# Changing a nanobody against a thioredoxin-like protein

The target is thioredoxin-like isoform X1 from Ptychodera flava.

Target sequence: MLFISPTLQRDSENETNKMSVRTIYEQAELNDIKNNIGDRVLVMMISAWWHERSEDFIPTYKALAREFRALNFIKTDIAASPGIAANYEINQLPSFLFFRNSNEMRGNRIEGLDEKTLRCTLERLDKL

Starting nanobody, numbered sequentially: EVQLVESGGGLVQPGRSLTLSCAASGFLLDIYAYGWYRQAPGKQRELVAAIFRDFPYYADSVKGRFTISRDNAKNSIYLQMNSLRPEDTALYYCARMSRRRGKRYKVWGQGTQVTVSS

A model of the two together, with the target as the first chain:
């Protein structure tokens, strides 16, 4: 009897999961990612489960992550990550933060849902 | 289950202020978000403001004019509405929001009418 390899099955599921936007919860996770992506840009979306417009944008955000493959995309929920929310003084939802070489690119921060500005920013950063 | 009762609505002139109150029949808990929605005739119900623990949120249309607050001792949520405009005319609902097994749930109050007219 031929076993379908659990590793092959898991690898296929893991590749699908790797193509999706990673959700983080702790500052330590953010720091680890920043330290392991070299000089590539990291994009972080901050949402809240109780904020419908943020949640409704998540499918579009995931599609952008598939389109701009030179950039790294993560997301977090402010309700589950109060430390990140406090550290970056998040006052609007959703918010989009950009990091390069472990530092926030503060001039690129987007506060509130502005899809046109987000796309324009992603197009520029994808060319770096 | 918890009941939410809104009060404080009324007819006011543009530029005036109102305070809406939402009294809950039980304790306000940190696992819940609390919000104010509004619905104008023929429109969809929209989120106006929400508060989760100490984090307030406001829709762009009301930012700078409205303030949401909570008072755990009185089991109440408030919406201070300043500089009211005719487009703020709507039925205002208090909501308690929760998430369970990935799904969102709301408990609604009955609504209180705010009419802004000369």
């Amino acid at each position: 009897m031929l076993f379908i390899s659990p590793t092959l099955q898991r690898d296929s599921e893991n590749e699908t999961n790797k193509m999706s936007v990673r959700t983080i919860y702790e500052q330590a996770e953010l720091n680890d990612i920043k330290n392991n992506i070299g000089d590539r840009v990291l994009v972080m979306m901050i949402s809240a489960w109780w904020h419908e417009r943020s949640e409704d944008f998540i499918p579009t955000y995931k599609a952008l992550a598939r389109e701009f493959r030179a950039l790294n995309f993560i997301k977090t929920d402010i309700a589950a990550s109060p430390g990140i929310a406090a550290n970056y003084e998040i006052n609007q939802l959703p918010s989009f933060l950009f990091f390069r070489n472990s530092n926030e690119m503060r001039g690129n921060r987007i506060e509130g849902l502005d899809e046109k500005t987000l796309r324009c920013t992603l197009e520029r950063l994808d060319k770096l | 289950e918890v009941q939410l009762v809104e009060s404080g609505g009324g007819l006011v002139q543009p530029g005036r202020s109102l305070t809406l109150s939402c009294a809950a029949s039980g304790f306000l808990l940190d696992i819940y978000a609390y919000g104010w929605y509004r619905q104008a005739p023929g429109k969809q119900r929209e989120l106006v403001a929400a508060i989760f623990r100490d984090f307030p949120y406001y829709a762009d249309s009301v930012k700078g004019r409205f303030t949401i607050s909570r008072d755990n001792a009185k089991n109440s949520i408030y919406l201070q509405m300043n500089s009211l405009r005719p487009e703020d005319t709507a039925l205002y609902y208090c909501a308690r929001m929760s998430r369970r097994r990935g799904k969102r749930y709301k408990v609604w109050g009955q609504g209180t009418q705010v009419t802004v007219s000369s």

All structures and binding effects here are computed estimates that await experimental confirmation.

## Trial 1

Problem: The starting nanobody is the first template. Its CDR3 changes are M to Q at position 97, R to Y at 99 and R to H at 104. M97 touches target W49 and W50, R99 touches W49 and salt-bridges E55, and R104 meets E52. Is this tolerated without loss of predicted affinity?

Solution: No, predicted affinity falls sharply, and the template stays. The variant cannot be placed reliably, perhaps because it gives up both nonpolar packing and positive charge near the target's glutamates.

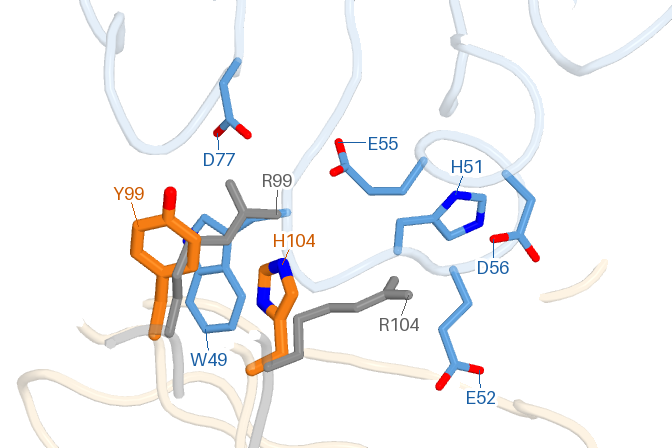
Binder R to Y at 99 and R to H at 104 near target W49, E52 and E55, with old side chains gray, new ones orange and target residues blue. These views use one predicted model apiece and draw its polar contacts as dashes; the text follows the consensus of the predictions, so the two can differ.

## Trial 2

Problem: Say we change the binder's D to S at position 30 (CDR1), P to L at 56 (CDR2) and R to L at 99. Only R99 has steady contacts, with target W49 and E55. Gain, loss or no real change in predicted binding?

Solution: Gain, and this becomes the template. In a shifted pose, L99 rests on target W49 and A79, L56 grazes N91, and S30 has no lasting partner. Leucine may suit that nonpolar patch, though its effect is not isolated.

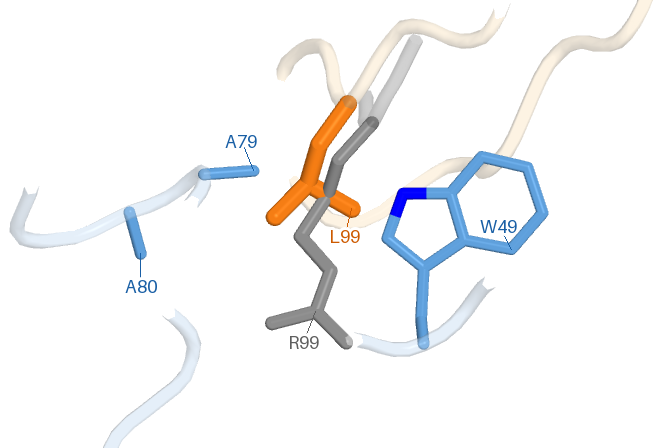
Binder R to L at 99 near target W49, A79 and A80.

## Trial 3

Problem: Binder A33 in CDR1 touches target W50. In CDR2, F52 covers target I78, A79 and P82, while Y57 hydrogen-bonds to H51 and touches L93. Does changing A to Y at position 33, F to M at 52 and Y to F at 57 improve or worsen modelled binding?

Solution: It worsens it greatly, so the template stays. No dependable pose emerges. Tyrosine may crowd target W50, and phenylalanine at 57 lacks the hydrogen-bonding hydroxyl.

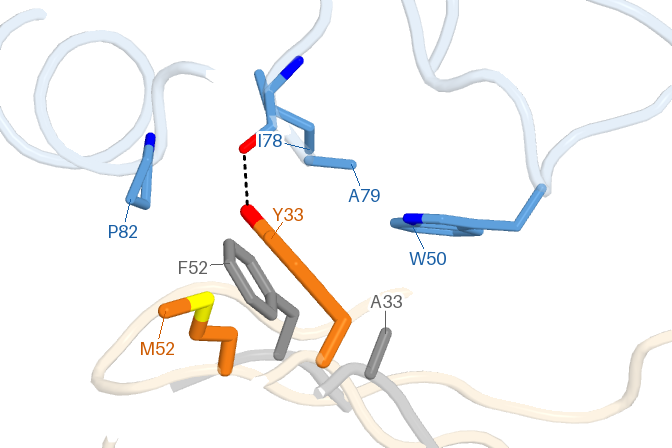
Binder A to Y at 33 and F to M at 52 near target W50, I78, A79 and P82.

## Trial 4

Problem: CDR3 takes K to W at position 103, R to A at 104 and Y to D at 105. K103 has no steady contact, R104 now lies against target W49 and salt-bridges E55, and Y105 brushes W49. Would one anticipate weaker binding?

Solution: Yes, far weaker binding is predicted, and the template is kept. None of the new residues holds the target. Binder R101 picks up E55, but apparently cannot make up for the lost contacts.

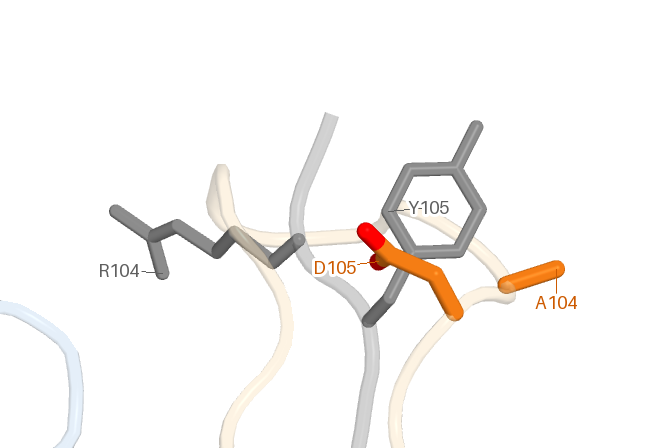
Binder R to A at 104 and Y to D at 105, with no target residue close enough to draw.

## Trial 5

Problem: The binder takes A to F at position 33, F to L at 52 and S to M at 98 (CDR3). A33 meets target W50, F52 covers I78, A79 and P82, and S98 skims W49. Is predicted affinity preserved?

Solution: No, much of it is lost, and the template stands. The new contacts are uncertain. As in trial 3, a ring at 33 may be too bulky, or the ring at 52 may be missed.

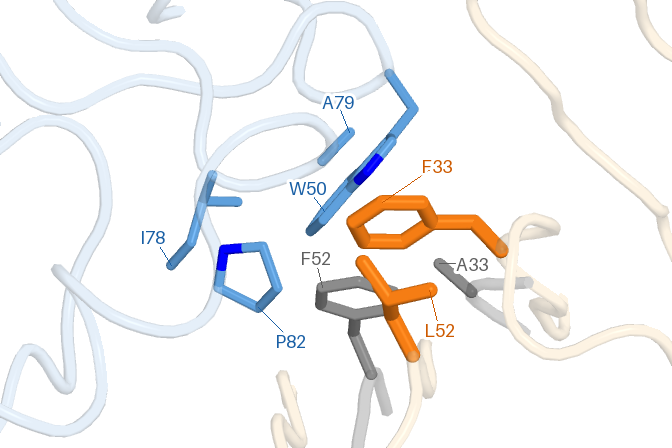
Binder F to L at 52 and A to F at 33 near target W50, I78, A79 and P82.

## Trial 6

Problem: Say we change the binder's Y to K at position 57, L to M at 99 and R to F at 104. Y57 engages target H51 and L93, L99 meets W49 and A79, and R104 holds W49 and E55. Is a gain, a loss or no real change predicted?

Solution: A large loss, leaving the template in place. No convincing pose is found, plausibly because the tyrosine's hydrogen bond and the arginine's salt bridge go together.

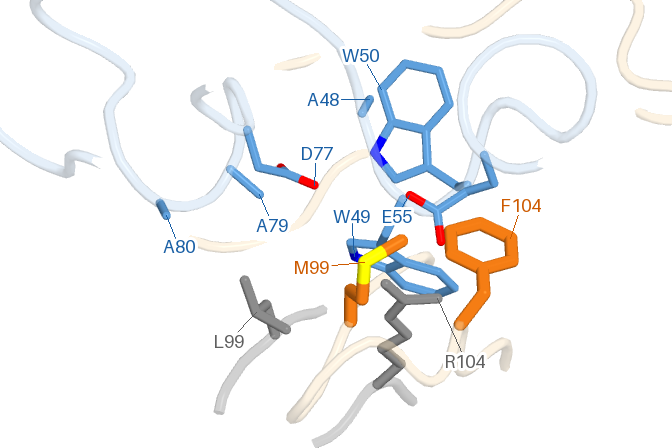
Binder L to M at 99 and R to F at 104 near target W49, E55 and A79.

## Trial 7

Problem: Binder R53 in CDR2 touches target P82, M97 touches W49 and W50, and L99 touches W49 and A79. Does changing R to L at position 53, M to I at 97 and L to M at 99 improve or worsen computed binding?

Solution: It worsens it greatly, and the template stays. The pose is unresolved, but branched isoleucine may fit the tryptophans less well than flexible methionine.

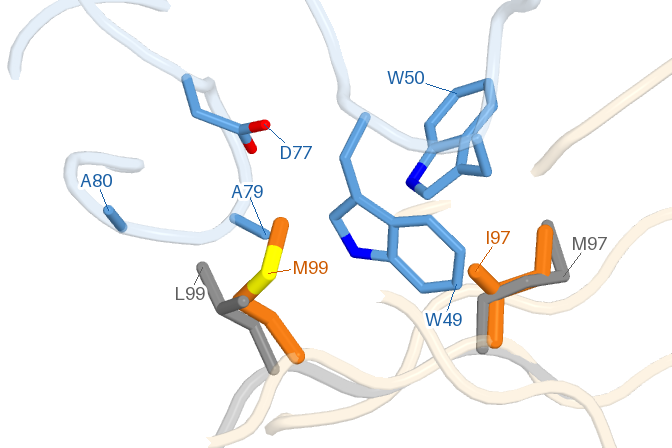
Binder L to M at 99 and M to I at 97 near target W49, W50 and A79.

## Trial 8

Problem: The binder takes A to I at position 50 (CDR2), R to W at 53 and M to V at 97. A50 sits against target W50, R53 against P82, and M97 against W49 and W50. Would one expect it to bind less well?

Solution: Yes, much weaker binding is expected, so the template is retained. No reliable placement emerges. Isoleucine may crowd target W50, while valine may lack methionine's reach.

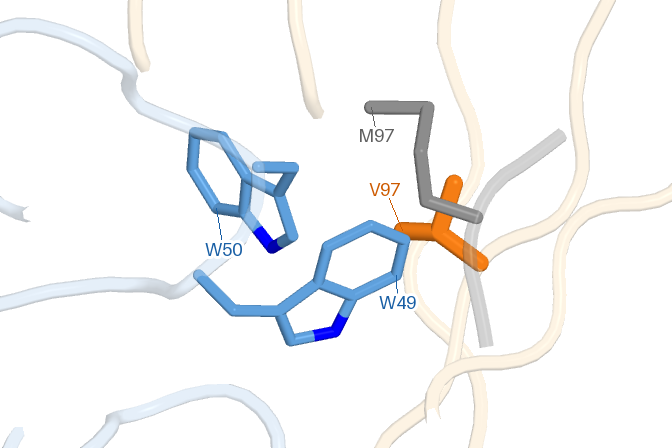
Binder M to V at 97 near target W49 and W50.

## Trial 9

Problem: Binder R53 touches target P82, L56 grazes N91, and L99 meets W49 and A79. Are R to Q at position 53, L to I at 56 and L to R at 99 tolerated?

Solution: Yes, with predicted affinity about unchanged, and the template stays. Q53 and I56 make no steady contact, while R99 keeps target W49 and salt-bridges D77. That charge pair may offset the lost packing.

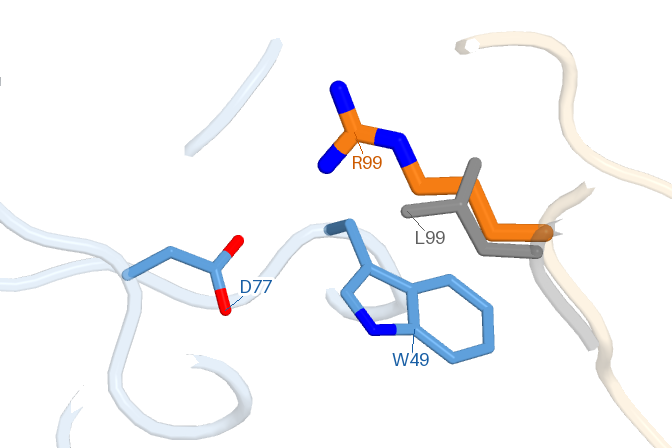
Binder L to R at 99 near target W49 and D77.

## Trial 10

Problem: Say we change the binder's F to V at position 52, R to L at 104 and K to W at 106 (CDR3). F52 covers target I78, A79 and P82, both basic residues touch W49, and R104 pairs with E55. Gain, loss or no real change in modelled binding?

Solution: A large loss, and the template holds. The nanobody sits differently, with V52 on target W49 and W50, L104 on I78 and I90, and W106 making only glancing contacts. These nonpolar contacts seem a poor substitute for the original ring and salt bridge.

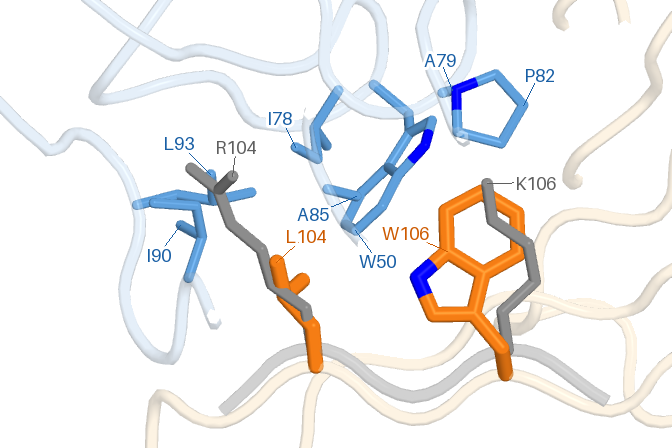
Binder R to L at 104 and K to W at 106 near target I78, A79, P82 and I90.

## Trial 11

Problem: Binder F52 covers target I78, A79 and P82, Y58 in CDR2 brushes Q92, and S98 skims W49. Does changing F to P at position 52, Y to Q at 58 and S to W at 98 improve or worsen predicted binding?

Solution: It worsens it severely, and the template stays. No trustworthy pose results. Proline removes the aromatic surface and may distort the CDR2 backbone.

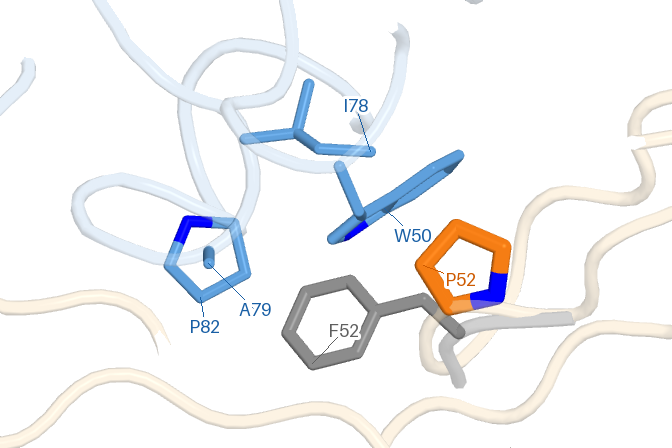
Binder F to P at 52 near target W50, I78, A79 and P82.

## Trial 12

Problem: The binder takes L to S at position 29 (CDR1), R to Q at 53 and R to G at 101 (CDR3). Only R53 has a steady contact, with target P82. Would one anticipate weaker binding?

Solution: No, better binding is predicted, and this becomes the template. None of the new residues steadily touches the target, but the pose shifts. Binder F52 leaves target I78 and P82 and, with F55, gains W50, while framework Y37 moves its hydrogen bond to target E52. Trial 9 shows similar rearrangements without a gain, so the contacts do not explain this result.

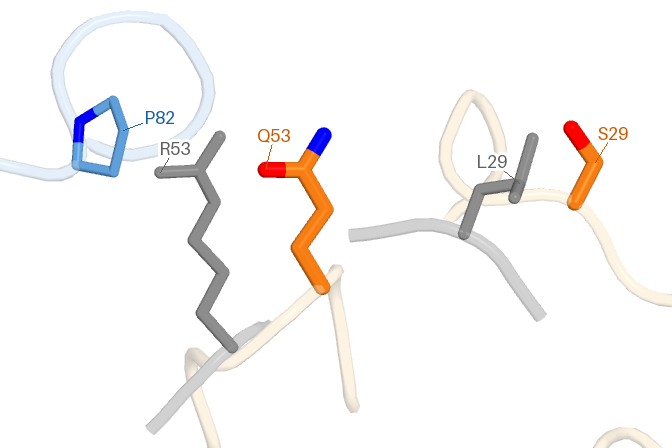
Binder R to Q at 53 and L to S at 29, with target P82.

## Trial 13

Problem: Binder F52 now rests on target W50 and A79, Y58 makes a backbone hydrogen bond to Q92, and S98 grazes W49. Are F to G at position 52, Y to F at 58 and S to D at 98 tolerated?

Solution: No, predicted affinity drops steeply, and the template stays. The pose is uncertain, but glycine probably leaves a gap beside target W50.

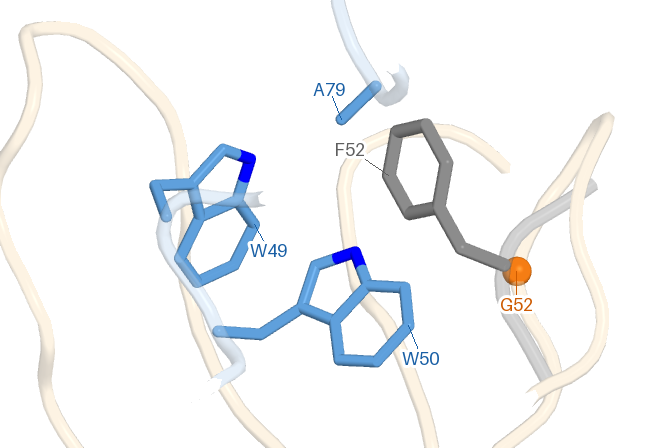
Binder F to G at 52 near target W49, W50 and A79.

## Trial 14

Problem: Say we change the binder's S to D at position 30, L to T at 56 and L to R at 99. Only L99 has a steady partner, target W49. Gain, loss or no real change in predicted binding?

Solution: Loss, so the template is kept. D30 and T56 make no lasting contact. R99 touches target W49 without the salt bridge of trial 9, so its charge may go uncompensated.

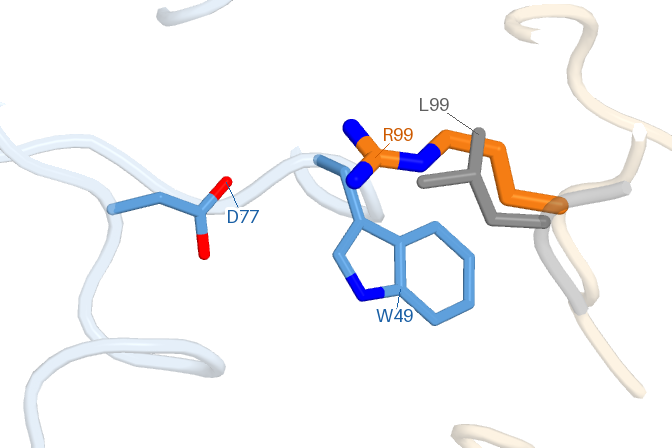
Binder L to R at 99 near target W49 and D77.

## Trial 15

Problem: Binder A50 touches target W50, F52 touches W50 and A79, and R104 lies on W49 and salt-bridges E55. Does changing A to W at position 50, F to A at 52 and R to M at 104 improve or worsen computed binding?

Solution: It worsens it greatly, and the template stays. The variant finds no clear pose. Crowding at 50, a cavity at 52 and lost charge at 104 could each contribute.

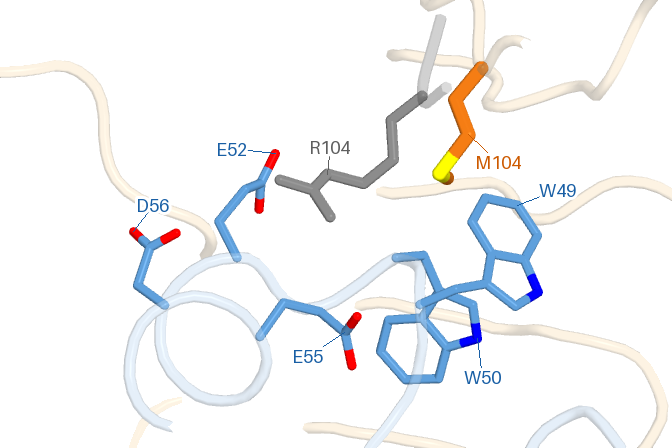
Binder R to M at 104 near target W49, E52 and E55.

## What the target wants

The best design comes from trial 12 and carries S29, S30, Q53, L56, L99 and G101. It is predicted to bind far better than the start, with moderate confidence in its interface.

Final sequence: EVQLVESGGGLVQPGRSLTLSCAASGFLSSIYAYGWYRQAPGKQRELVAAIFQDFLYYADSVKGRFTISRDNAKNSIYLQMNSLRPEDTALYYCARMSLRGGKRYKVWGQGTQVTVSS

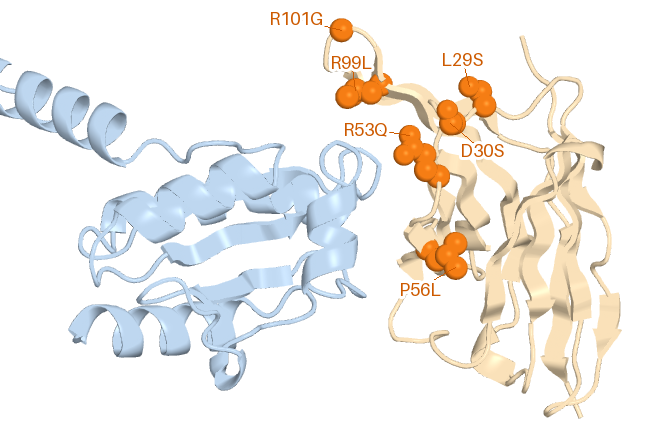
The final complex, with the target pale blue, the binder pale orange and changed side chains as orange spheres.

The predictions favor enclosing target W49 and W50 with small alanines at binder positions 33 and 50, aromatic F52, F55 and Y57, and nonpolar M97 and L99. Arginine at 99 looks acceptable when it pairs with target D77. Around this core, they favor binder Y57 hydrogen-bonding to target H51, and positive R104 and K106 pairing with target E55 and E52.

They disfavor variants that enlarge binder position 33 or 50, replace F52, Y57 or M97, or remove the charge at 104. Because changes always come in groups, each of these preferences remains an inference.